The target is a PucR family transcriptional regulator from an Acidimicrobiia bacterium, possibly just one domain of it.

Target sequence: MLGGIIEYDERKDGRLLETLRVYFEANCSQQDAADQLFVHHKTVRYRLTRIEELSGLDLSKHEDRINLDLALKVQSVMDVLAAGV

Starting nanobody, numbered sequentially along the chain: QVQLVESGGGLVQAGGSLTLSCVASGRTSSIRDMGWFRQAPGKEREFVAAIDLRTGDLNYADSVKGRFTISRDDAKNTVYLQMNSLKPEETAVYYCAARVVYREGGLVIRKNYWGQGTQVTVSS

Predicted complex (target, then binder):
């Protein structure tokens, strides 16, 4: 689910995964996410489209938003465990 | 803890130029992005320009693209906003902002810091 996004970010030194996290934290507001990320709102829109393409999911759909947000939370737990804390 | 100090604001005639500076101090190694927002009286604060300090990527609002240039001096922890061809509607308080991202105990912490603002007034 997140694999294509993570690979893109590593290969392109991109910020898709961070953008997705901030988007959900901003209650799915593209403008609020853009303000928090210090980018134009069109940049957030572009990155969300890339996220949909790479994940195969549709952010306009509630189930897909839930699944992506859950995947992000699982990834965060995995990162904490790998850090040995 | 990041502190931001703006300078360079003032009064300029329409069509004129002005350069804003922002010096960061404190925990500056955790700063991911620095940039500028502005707020005109009675309006919401709006994004102007930012630079990703890790990649050098630049972001501009459409209204300023081609006229404003953001740049940095890493040795001084300073970000500049060169504003050319200024318009009266760009009269506002300009705020320097920093987006900080760091890890503490395995958790990712994200915080934004703001300067006090500097007034830019563009007279017609």
């Amino acid at each position: 689910m997140l694999g294509g996004i993570i690979e893109y970010d590593e290969r392109k030194d991109g910020r898709l995964l961070e953008t997705l996290r901030v988007y959900f934290e901003a209650n799915c507001s593209q403008q609020d996410a853009a303000d928090q990320l210090f980018v134009h709102h069109k940049t957030v829109r572009y990155r969300l489209t890339r996220i949909e393409e790479l994940s195969g999911l549709d952010l306009s759909k509630h189930e897909d938003r839930i699944n992506l947000d859950l995947a992000l939370k699982v990834q965060s737990v995995m990162d904490v465990l790998a850090a040995g804390v | 803890q990041v502190q931001l100090v703006e300078s360079g604001g003032g009064l300029v005639q329409a069509g004129g130029s002005l350069t804003l500076s922002c010096v960061a101090s404190g925990r500056t190694s955790s700063i991911r992005d620095m940039g500028w927002f502005r707020q005109a009286p009675g309006k919401e604060r709006e994004f102007v320009a930012a630079i990703d300090l890790r990649t050098g990527d630049l972001n501009y609002a459409d209204s300023v693209k081609g006229r404003f240039t953001i740049s940095r001096d890493d040795a001084k922890n300073t970000v500049y906003l060169q504003m050319n061809s200024l318009k009266p509607e760009e009269t506002a308080v300009y705020y320097c902002a920093a987006r900080v991202v760091y890890r503490e105990g395995g958790l990712v912490i994200r915080k934004n810091y703001w300067g006090q603002g500097t007034q830019v007034t563009v007279s017609s």

All structures and mutation effects described here came from computational prediction, and none was measured.

The first round paired D to E at position 33, in CDR1, with R to K at position 99, in CDR3. The variant underperformed in silico and was dropped. In the starting design, D33 and R99 formed salt bridges with the target's R15 and E18, respectively, and both lay against its F38. The mutations preserved charge, yet the model could no longer place the binder reliably. Side-chain shape may have mattered, though neither mutation could be blamed individually.

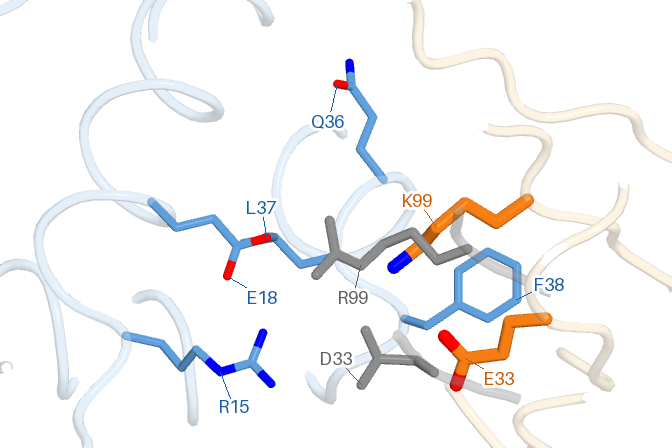
D33E and R99K near target R15, E18, Q36, L37 and F38, with old side chains in gray, new ones in orange and target residues in blue. These views use one predicted model apiece and draw its polar contacts as dashes; the description keeps to bonds found in a majority of the models.

Round two combined N to Q at position 59, in CDR2, with K to E at position 111, in CDR3. The pair was predicted to improve binding greatly, and became the parent, the design on which further mutations were made. N59 had simply rested against the target's V39. Glutamine, one carbon longer, kept that contact and added hydrogen bonds to the target's T43 and H40 backbone. Position 111 made no lasting contact either way, while the binder's R99 gained a hydrogen bond to the backbone of target Q36. Glutamine's reach was a plausible explanation, although this round could not separate the mutations.

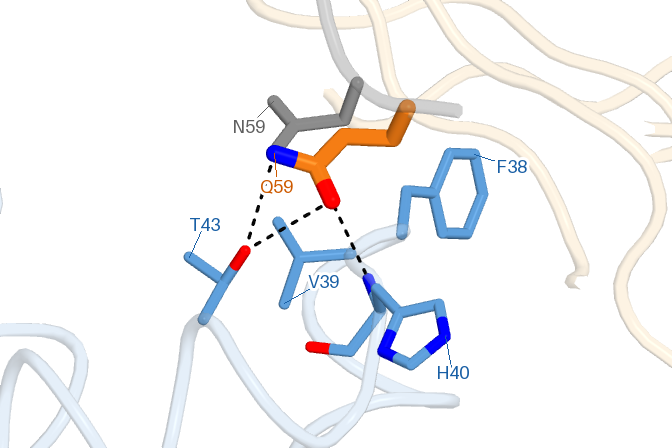
N59Q beside target F38, V39, H40 and T43.

Next came Y to P at position 102, in CDR3. The predicted effect was positive, and the proline was carried forward. Neither residue consistently touched the target, so contacts did not explain the gain. Proline restricts the backbone and may have favored a useful loop shape.

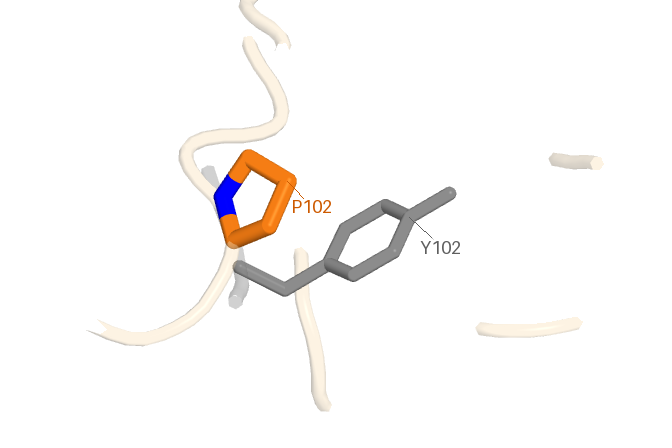
Y102P, with no target residue close enough to draw.

Round four tried D to E at position 52, in CDR2, and G to N at position 105, in CDR3. Together they were expected to reduce affinity, so the parent stayed. E52 retained the aspartate's salt bridge to target R15 and also pressed against that residue. G105 had grazed the target's D79 and V80, whereas N105 grazed only V80. These small differences offered no clear cause.

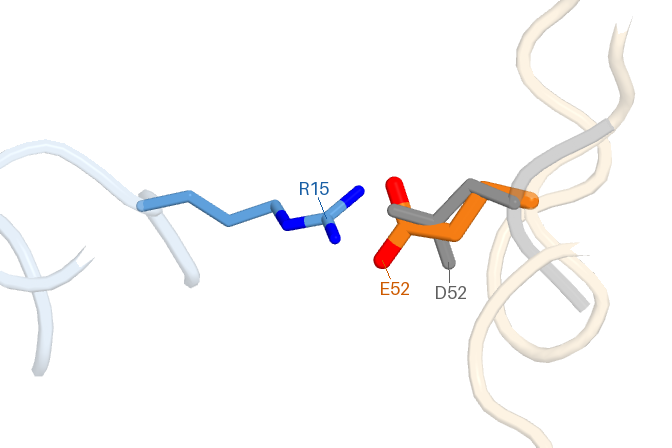
D52E next to target R15.

In round five, G to L at position 35, in CDR1, accompanied R to N at position 54, in CDR2. This variant underperformed badly in silico and was discarded. G35 had sat at the edge of the target's F38, and R54 had formed a salt bridge with target D13. Afterward, no dependable binding arrangement emerged. Leucine might have filled space that F38 needed, but the simultaneous loss of arginine's charge left the cause open.

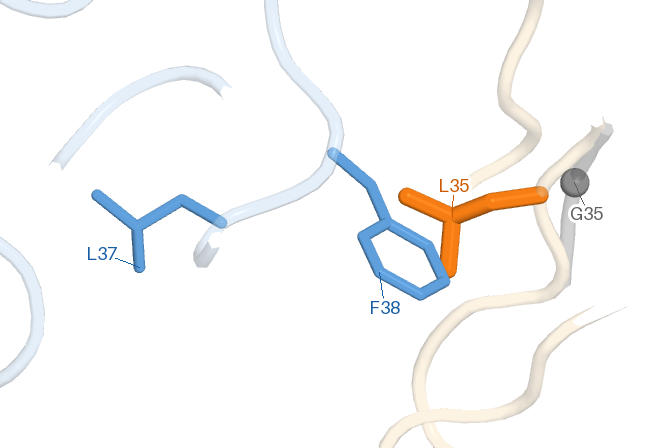
G35L near target L37 and F38, with the variant laid onto the earlier design's pose.

Round six made the reversion Q to N at position 59 on its own. It was predicted to impair binding, and glutamine stayed. Asparagine still met the target's V39 but lost the hydrogen bonds to T43 and the H40 backbone. Both side chains end in an amide, so the difference probably lay in how far that group could reach.

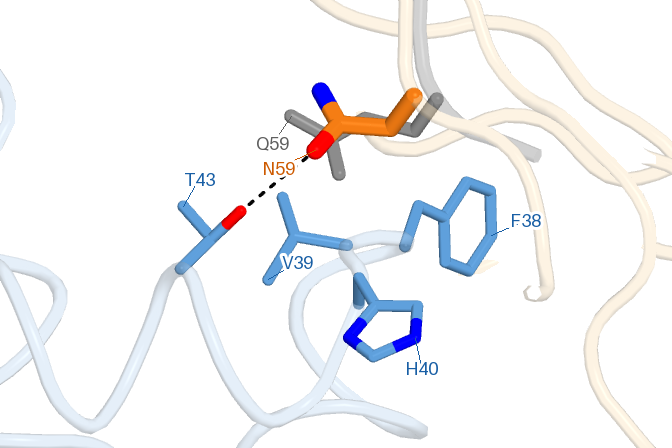
Q59N alongside target F38, V39, H40 and T43.

The seventh round introduced V to P at position 108, in CDR3. It outperformed the parent in silico and replaced it. Valine had only brushed the target's R21, and proline had no persistent contact at this stage. Elsewhere, the binder's E111 gained a salt bridge to R21, while its R99 came near that same positive charge. The benefit may have been indirect, with a stiffer loop repositioning its neighbors.

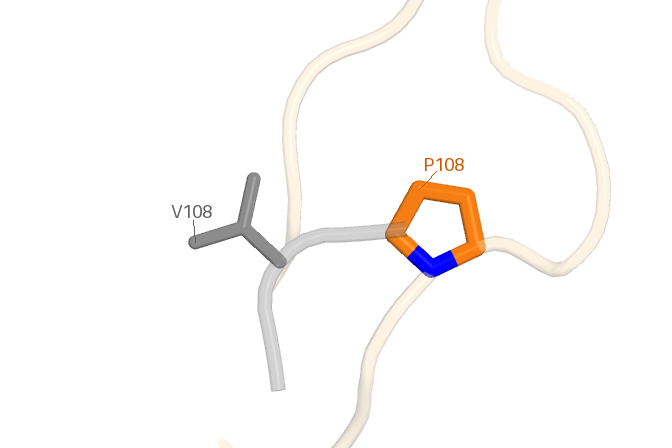
V108P, with the old binder laid onto the new pose and no target residue near enough to draw.

Round eight applied Q to N at position 59 to this new parent. The predicted effect was negative, and the reversion was rejected. The hydrogen bonds to target H40 and T43 disappeared again, and the binder's framework residue F37 also lost contact with target D35. The preference for glutamine had survived the change in CDR3.

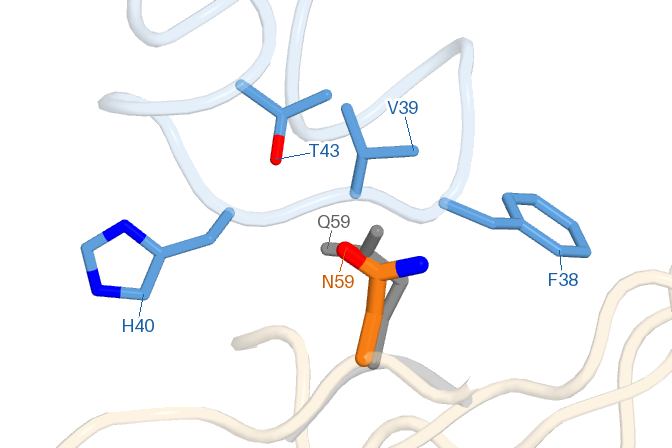
Q59N with target F38, V39, H40 and T43.

Round nine made two CDR3 mutations, A to R at position 98 and G to R at position 105. The combination was expected to reduce affinity sharply and was not kept. Like the alanine, R98 only skimmed the target's F38. Position 105 traded faint contacts with target A83 and V85 for one with D79. Meanwhile, binder E111 lost its salt bridge to target R21, and binder F37 parted from target D35. The bulky, charged additions may have disturbed the loop without gaining a firm partner.

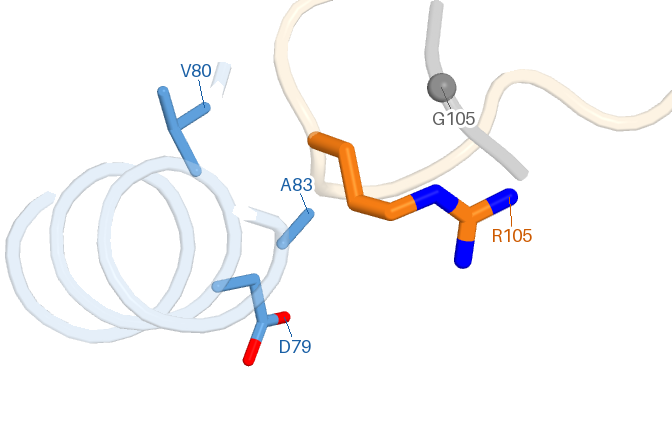
G105R near target D79, V80 and A83, with the old binder laid onto the new pose.

Round ten tested R to Y at position 32, in CDR1. It was predicted to be very harmful, leaving the parent in place. R32 had lain against the target's R15 despite their shared charge, whereas tyrosine hardly reached it. The binder's R54 now sat near R15, and its L107 met target S76, but the contacts of binder E111 with R21 and binder F37 with D35 were lost. Arginines can stack, particularly with acidic residues nearby, so that apparently repulsive pairing may have been useful.

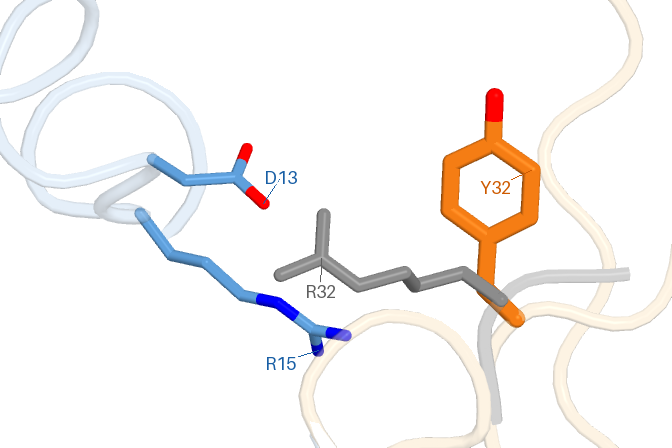
R32Y near target D13 and R15.

In round eleven the mutation was R to A at position 99. It was predicted to improve binding, and the variant became the parent. R99 had formed a salt bridge with target E18, hydrogen bonded to the Q36 backbone and touched L37 and F38, but it also sat near the positive R15 and R21. Alanine kept only the F38 contact, and the binder shifted. Its V101 settled against target E18 and its L107 against L17 and Q75, while E111 gave up the salt bridge to R21. In this pose, the binder's R110 engaged E18, Q36 and L37. Removing a large, well-connected side chain apparently let the rest of CDR3 fit better.

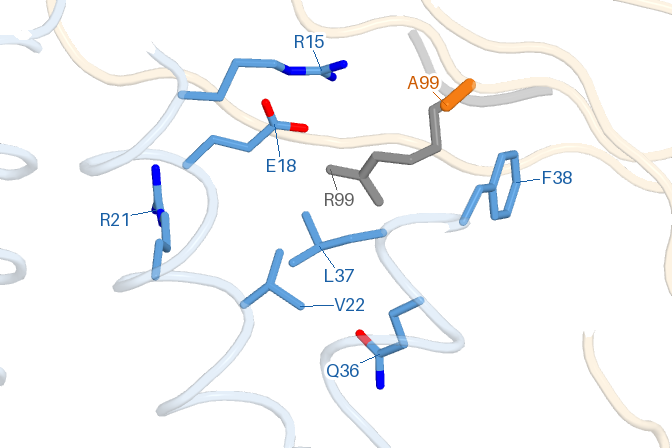
R99A among target R15, E18, R21, V22, Q36, L37 and F38.

Round twelve changed R to L at position 103, in CDR3. Predicted binding was essentially unchanged, and the parent was retained. Neither side chain held a contact with the target, consistent with a position that contributed little to the interface.

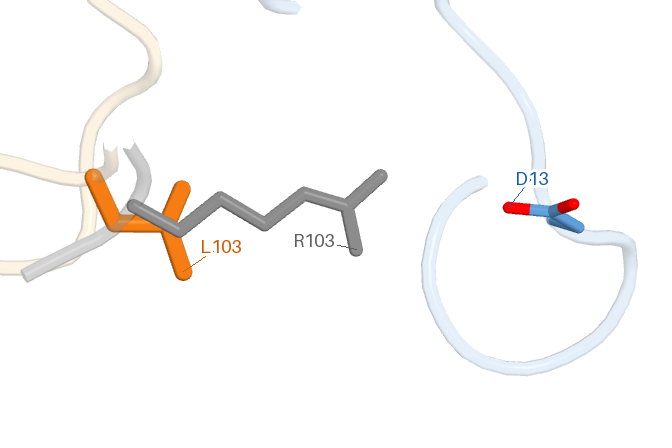
R103L, shown with target D13.

Round thirteen joined two reversions, Q to N at position 59 and P to V at position 108. They underperformed the parent in silico and were set aside. This time N59 reached the target's H40 backbone, but it still missed T43. Since the shift, P108 had nestled against target L17 and E18, with a backbone hydrogen bond to R21, and valine kept all of this except L17. The binder's L107 also left target L17 and Q75 for D79, and its R110 lost target V22. Either reversion could have contributed.

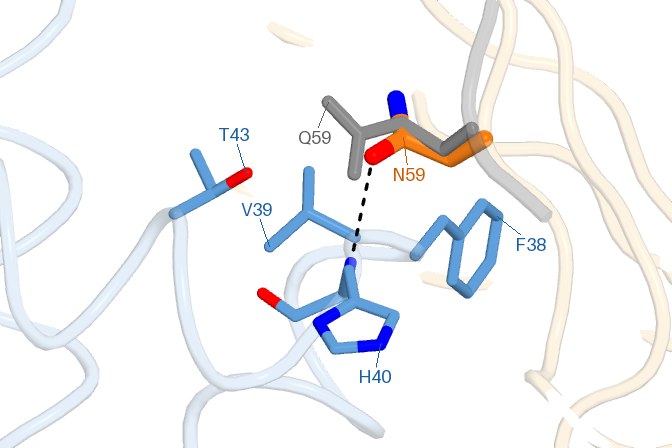
Q59N near target F38, V39, H40 and T43.

The fourteenth round tried G to R at position 105 alone. It was predicted to be harmless but no help, so glycine remained. Arginine lay against the target's D79 and V80, where glycine had only grazed D79, yet the extra contact earned nothing. This cast suspicion on position 98 in round nine, although the parent and pose had since changed.

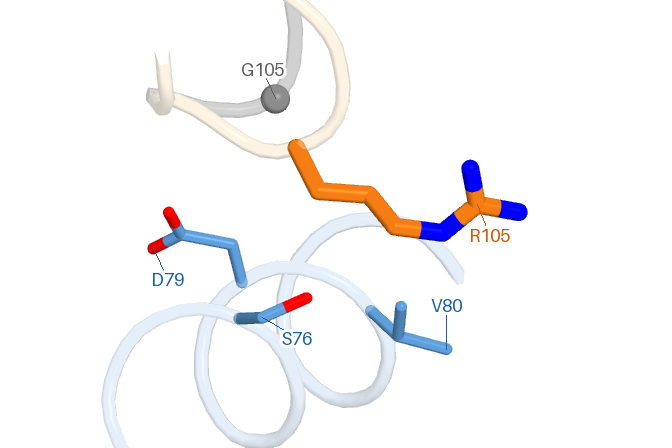
G105R beside target S76, D79 and V80.

Round fifteen combined R to L at position 32 with V to S at position 101, in CDR3. The predicted effect was negative, and neither was adopted. Leucine replaced arginine's close contact with target R15 with light touches on R15 and E18, while the smaller, polar serine lost valine's hold on E18. Both sites gave up packing, so either might explain the decline.

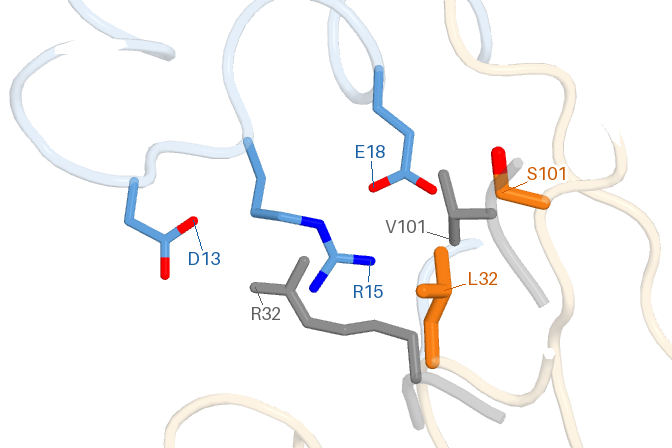
R32L and V101S near target D13, R15 and E18.

In round sixteen, R to T at position 54 performed about as well as the parent in silico and was not carried forward. The salt bridge to target D13 gave way to a glancing contact. That bridge therefore seemed dispensable, making the leucine at position 35 the likelier, though unconfirmed, problem in round five.

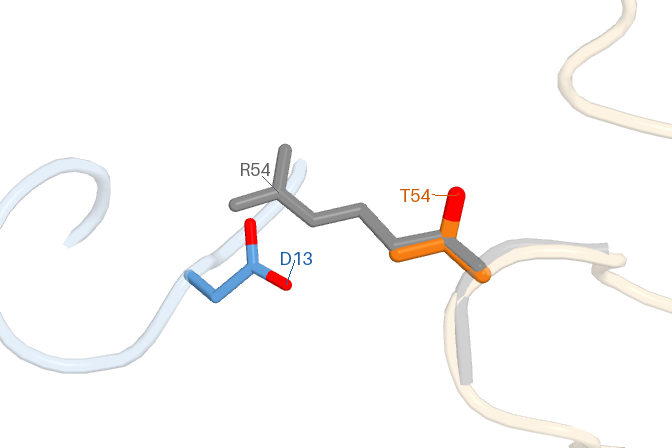
R54T next to target D13.

Round seventeen paired D to G at position 33 with G to Y at position 105. The variant was predicted to impair binding severely and was rejected. D33 had formed a salt bridge with target R15 and lain against F38, while G105 only brushed target D79. The model found no reliable placement for the variant. Since position 105 had tolerated a large arginine, losing the aspartate was the stronger suspect, but tyrosine was never tested alone.

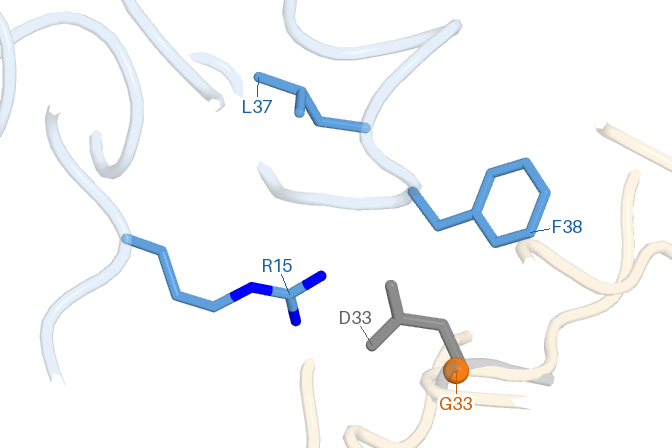
D33G near target R15, L37 and F38, with the variant laid onto the earlier design's pose.

The best design overall was the one from round eleven, carrying N59Q, R99A, Y102P, V108P and K111E. It far outperformed the starting nanobody in silico, and its interface was predicted with confidence.

Final sequence: QVQLVESGGGLVQAGGSLTLSCVASGRTSSIRDMGWFRQAPGKEREFVAAIDLRTGDLQYADSVKGRFTISRDDAKNTVYLQMNSLKPEETAVYYCAAAVVPREGGLPIRENYWGQGTQVTVSS

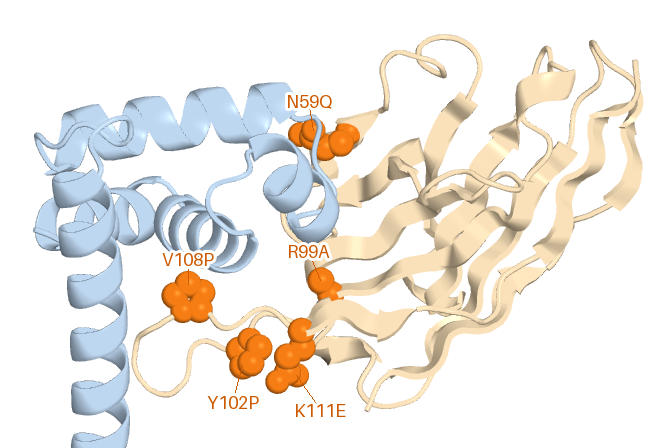
The final complex, with the target in pale blue, the binder in pale orange and side chains that differ from the start as orange spheres.

The predictions favored a binder that surrounded the target's F38 with aromatic framework residues (F37, F47 and W114) and small side chains (A50, A97 and A99). Alanine's advantage at 99 was tested directly, while most of that pocket was never varied. The target's R15 was met by aspartates at binder positions 33 and 52 and by arginine at 32. At 59, glutamine was repeatedly preferred to asparagine, probably because it reached target T43 as well as the H40 backbone.

In CDR3, the predictions favored prolines at 102 and 108. The best pose placed the nonpolar V101, L107, P108 and I109 against the target's helical surface around L17, E18, R21 and Q75, with binder R110 supplying the salt bridge to E18. Binder positions 54, 103 and 105 each tolerated a substitution without gain. The predictions argued against tyrosine at 32 and, less certainly because these changes came in pairs, against replacing D33 or adding bulk at 35 and 98, beside the target's F38.